Biochemist: The target is a DinB-like domain-containing protein from Actinomycetes: MTTTTPTSRTAEDERTLLLTSLAAQRQLLRTATFGLTEDEVRVTPSASTLSLGGLVKHVALTEQDWSDRVRDADRVARGLPSRLDQDGDRTEAWAAYARGFRLDDDETLAGALAFYADVAAETEATVSAVDLDLIVPVPPDPWFAPGEVWTARRVLVHLLAETAQHTGHADIVRESLDGATAYPLRAAAEHWDAGGWVTPWERRRDDAPTG

The starting binder is a nanobody: QVQLVESGGGLVQAGGSLRLSCAASGLVSSIRIVAWFRRAPGKEREFVAAITWYFSDIYYADSVKGRFTISRDHAKNTVSLQMNSLRPEDTAVYYCAASTGYFFKLAQSEELYEYWGQGTRVTVSA

With both chains numbered sequentially, rather than by an antibody scheme, how does it sit?

Structural biologist: The structures, and every verdict on binding, are computed rather than measured. The nanobody lies against a largely helical, acidic surface. In CDR1, its R32 forms salt bridges with target D68 and E122. In CDR2, Y54 and F55 rest on target F115, and D57 pairs with target R99. In CDR3, Y102, F104 and K105 meet target R83, L84 and D85, respectively.

Biochemist: Would Y54M/Y102E tighten or loosen the predicted grip?

Structural biologist: Loosen it greatly, leaving no reliable pose. Binder Y54 normally hydrogen-bonds to target D118, while binder Y102 lies against target D68, D72 and R83. Methionine cannot replace the hydroxyl, and glutamate may be repelled by the aspartates, but either edit could be responsible.

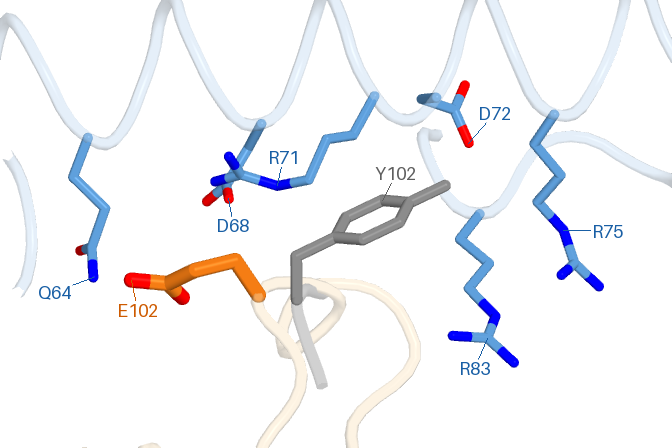
Y102E is laid onto the earlier pose near target D68, D72 and R83, with the old side chain gray, the new one orange and target residues blue. Throughout, dashed lines are the polar contacts of just the one model drawn; the discussion ignores those that don't recur across predictions.

Biochemist: In what direction, if any, would R32N/L106E move computed binding?

Structural biologist: Sharply downward, with no dependable placement. Asparagine is short and neutral, so it cannot reproduce binder R32's salt bridges. Binder L106, in CDR3, only grazes target R83, though adding negative charge near this acidic surface may also hurt.

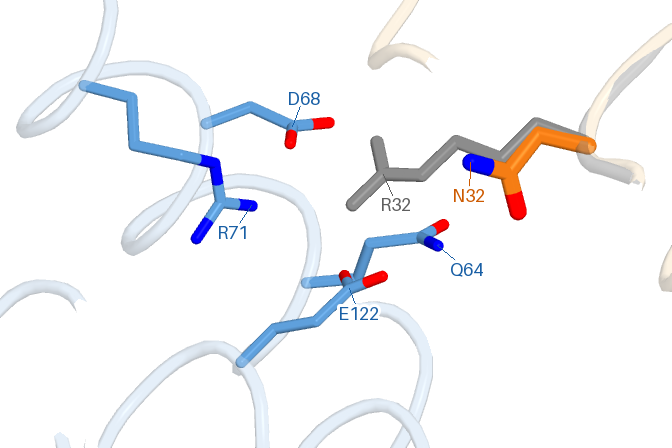
R32N is laid onto the earlier pose beside target Q64, D68, R71 and E122.

Biochemist: Judge R32N/S56A: does predicted binding drop?

Structural biologist: Yes, steeply, and the pose is again uncertain. Binder S56, in CDR2, only brushes target D104 and E107. That makes the lost arginine the likelier cause, although it is not isolated.

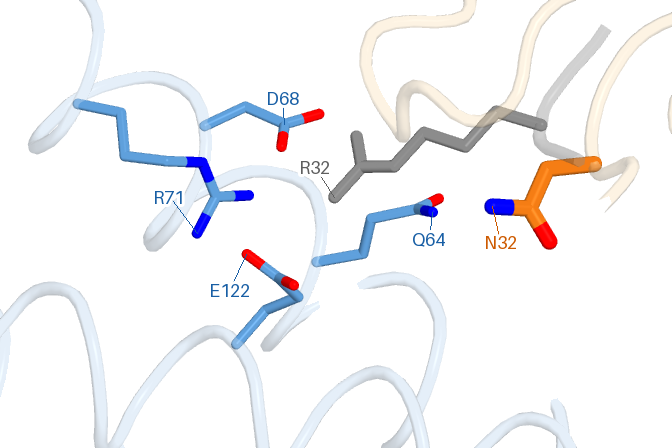
R32N is shown with target Q64, D68, R71 and E122.

Biochemist: Is G101Y worth synthesizing if my goal is tighter binding?

Structural biologist: No, it is predicted to bind far worse. Binder G101, in CDR3, has no stable target contact, and the tyrosine variant finds no convincing pose. Perhaps the loop, as it stands, needs glycine's small size or flexibility.

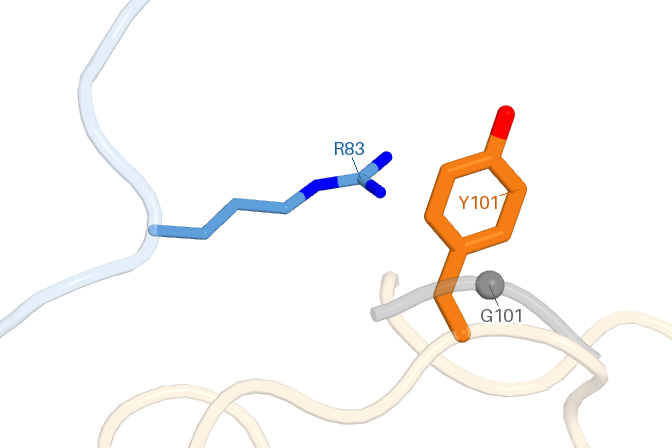
G101Y is laid onto the earlier pose near target R83.

Biochemist: What's the modelled effect of R32Q/L106V?

Structural biologist: Negative, strongly so, with no trustworthy pose. Glutamine reaches farther than asparagine but still offers no charge to target D68 and E122. Valine shortens a binder side chain that hardly meets the target, so suspicion again falls on losing the arginine.

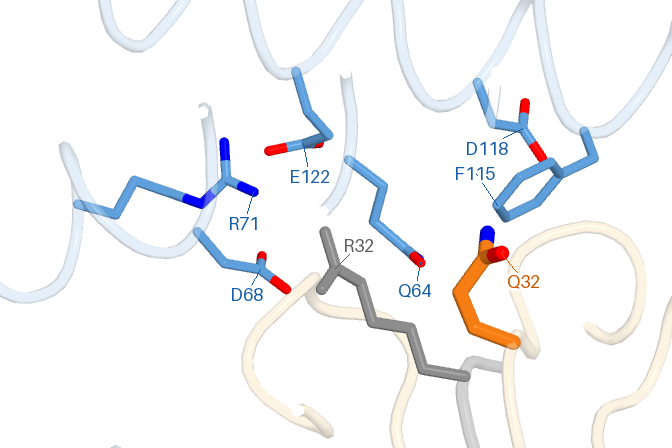
R32Q is shown with target Q64, D68, F115 and E122.

Biochemist: Should G101Y/K105S be considered a downgrade from the best design so far, still the starting one?

Structural biologist: No, a predicted upgrade, and both edits carry forward. The pose shifts, and binder Y101 settles against target D68, R71, D72, R75, R83 and L84, hydrogen-bonding to R71. K105S gives up a salt bridge with target D85 and merely skims target D87 and D89. Binder Y59 and T100 gain hydrogen bonds to target E92 and R71, respectively, while binder Y54 loses its bond to target D118. Since G101Y alone fares badly, the serine may free the loop to accommodate the ring.

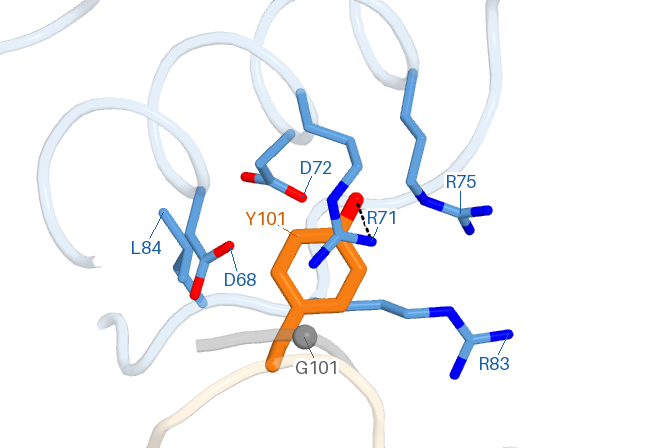
G101Y is shown with target D68, R71, D72 and R83, with the old binder laid onto the new pose.

Biochemist: Would F55Y/T100E tighten or loosen that design's modelled grip?

Structural biologist: Loosen it severely, and no clear pose emerges. Binder F55 rests on target L61, where an added hydroxyl may be costly to bury. Binder T100, in CDR3, hydrogen-bonds to target R71. Glutamate could in principle pair with that arginine, but nearby target acids may repel it.

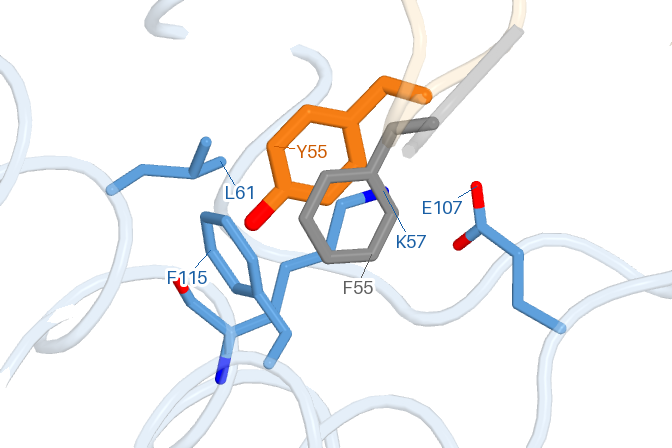
F55Y is laid onto the earlier pose among target K57, L61, E107 and F115.

Biochemist: Which way, if any, would I31L/Y101L move predicted binding?

Structural biologist: Far downward, without a settled pose. Binder I31, in CDR1, makes no lasting target contact, though it might shape its loop. Leucine at binder position 101 lacks both the broad ring and the hydroxyl of tyrosine, which plausibly suit the surroundings of target R71.

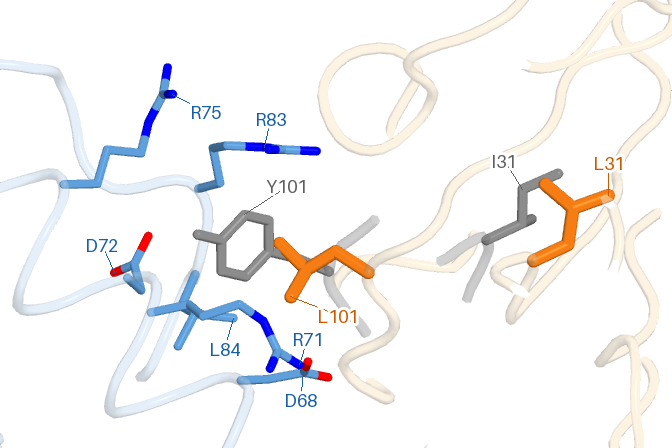
Y101L/I31L is shown with target D68, R71, D72 and R83.

Biochemist: Judge F55I/Y101L: does computed binding drop?

Structural biologist: Yes, heavily, and the binder cannot be placed reliably. It loses the ring against target L61 and the ring against target R71 and R83. Both replacements are hydrophobic, which suggests that shape matters as well as greasiness.

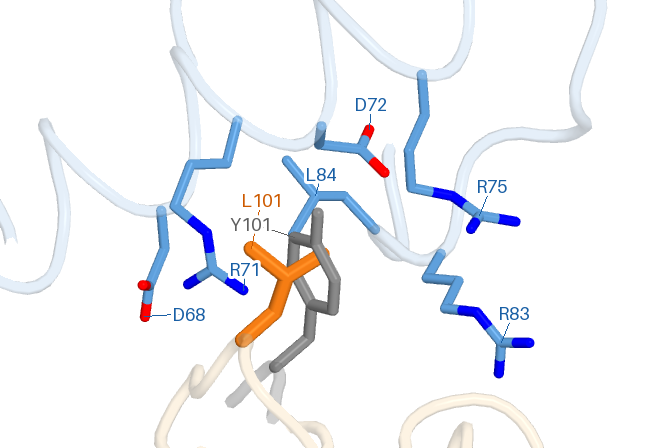
Y101L is shown with target D68, R71, R75 and R83.

Biochemist: Is Q108R/E111G worth making for tighter binding?

Structural biologist: Yes, it is predicted to bind better, and both CDR3 edits are kept. Binder Q108 has no consistent contact, whereas arginine there forms salt bridges with target D89 and E92. Binder E111 scarcely reaches target R83, whereas the glycine makes a backbone hydrogen bond to it. Both edits make the binder less negative, which probably suits this surface. The pose also shifts: binder R32 loses its bridge to target D68, but escapes the like charge of target R71 and leans on target F115.

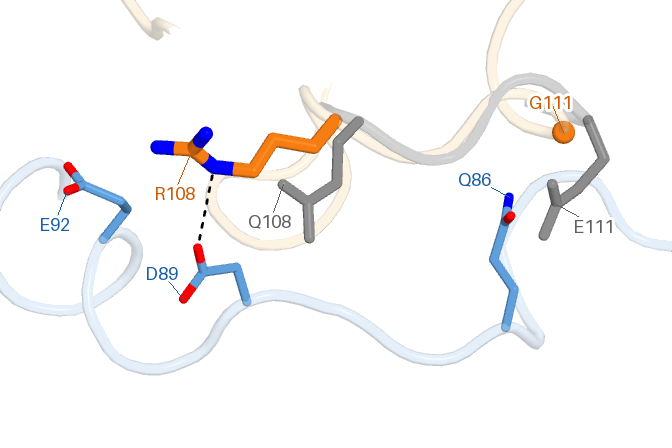
E111G/Q108R is shown with target Q86, D89 and E92, with the old binder laid onto the new pose.

Biochemist: What's the expected effect of S56N/F103W?

Structural biologist: Neutral, so neither edit is kept. Asparagine preserves binder S56's hydrogen bond to target D106 but not the backbone bond to target E107. In CDR3, tryptophan retains binder F103's packing against target D68, R69 and L84, trading contact with D65 for a hydrogen bond to D68. Gains and losses may cancel.

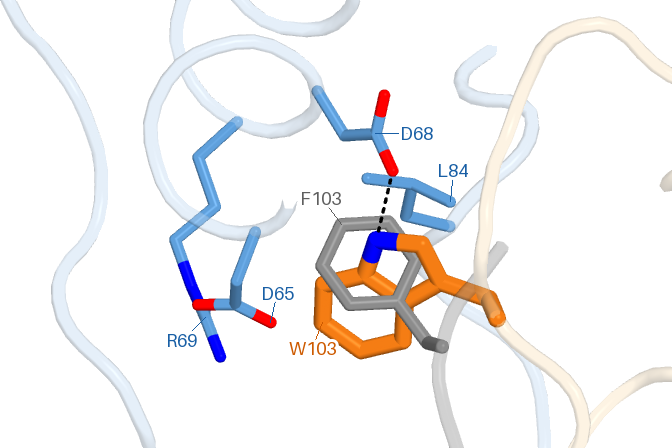
F103W is shown with target D65, D68, R69 and L84.

Biochemist: Would F55I/Y101I count as a downgrade from the best design so far?

Structural biologist: Yes, a large predicted downgrade, with no credible pose. Binder F55 now nestles among target K57, L61, E107, A112 and F115, and binder Y101 spans target D68, R71, D72 and R83. Isoleucine, branched close to the backbone, probably cannot cover these surfaces as flat rings do, though the two effects cannot be separated.

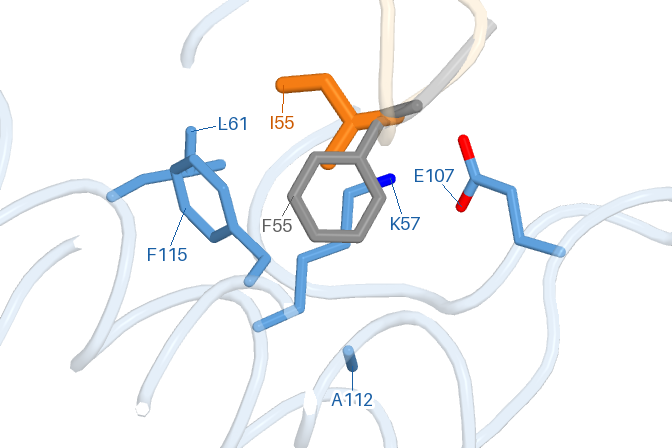
F55I is laid onto the earlier pose among target K57, L61, E107, A112 and F115.

Biochemist: Would Y102M tighten or loosen the predicted grip?

Structural biologist: Tighten it, and the edit carries forward. In the current pose, binder Y102 offers only backbone hydrogen bonds to target Q64 and D68. Methionine keeps the bond to D68 and tucks against target L61, Q64 and F115. Its flexible, nonpolar chain apparently fits a patch that the rigid ring misses. Binder Y59 also gains a hydrogen bond to target R99, although binder D57 comes close to the like-charged target E107.

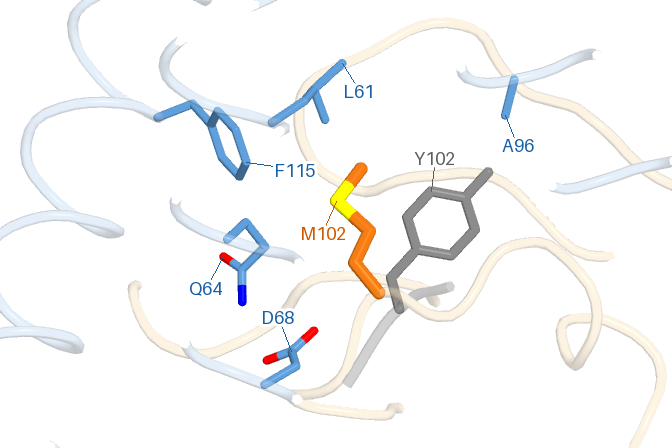
Y102M is shown with target L61, Q64, D68 and F115.

Biochemist: In what direction, if any, would F55M/S109G move modelled binding?

Structural biologist: Downward, by a lot. Of binder F55's partners, methionine keeps only target L61, turning to target A96 and R99 as the pose shifts. Binder R32 loses its hold on target Q64 and F115, and binder Y54 its bond to target D118. Binder S109, in CDR3, only brushes target Q86, and glycine makes no regular contact. The lost ring seems the likelier cause, though glycine could loosen the loop.

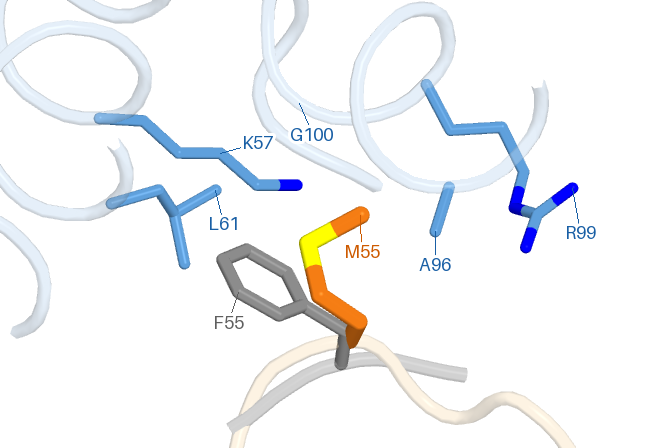
F55M is shown with target K57, L61, A96 and R99, with the old binder laid onto the new pose.

Biochemist: Judge Y101L on its own: does predicted binding drop?

Structural biologist: Yes, it drops. Leucine still touches target D68 and R83 but loses target R71, and neighbouring binder T100 loses its hydrogen bonds to that arginine. A new salt bridge from binder E114 to target R83 apparently cannot compensate. The tyrosine seems to organize the contacts around target R71.

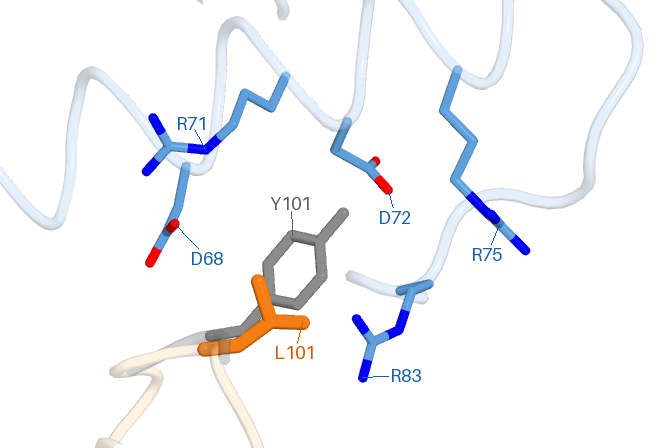
Y101L is shown with target D68, R71, D72, R75 and R83.

Biochemist: Which design is best overall?

Structural biologist: The one carrying G101Y/Y102M/K105S/Q108R/E111G, with a confidently modelled interface and far better predicted binding than the start: QVQLVESGGGLVQAGGSLRLSCAASGLVSSIRIVAWFRRAPGKEREFVAAITWYFSDIYYADSVKGRFTISRDHAKNTVSLQMNSLRPEDTAVYYCAASTYMFFSLARSEGLYEYWGQGTRVTVSA

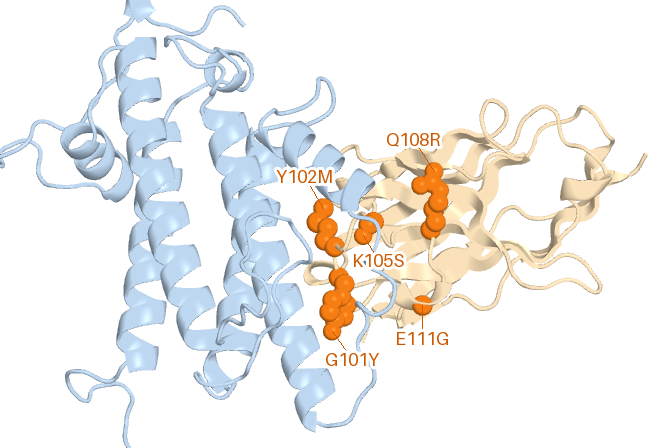
The whole final complex is shown with the target pale blue, the binder pale orange and side chains that differ from the start as orange spheres.

Biochemist: So what does this target want from a binder?

Structural biologist: The predictions favor covering target L61 and F115 with binder F55 and a flexible, nonpolar M102, with binder Y54 alongside, bonding to target D118. They favor tyrosine at binder position 101 against target R71 and R83, where its gain appears together with K105S. They also favor a long, positive side chain at binder position 32, reaching target E122, and the less acidic CDR3 given by Q108R/E111G. Binder positions 56 and 103 appear to tolerate similar side chains.

They argue against neutral amides at binder position 32, aliphatic residues at 101, and tyrosine, isoleucine or methionine at 55. The evidence is most direct for 101 and 102, since 32 and 55 change only alongside other edits.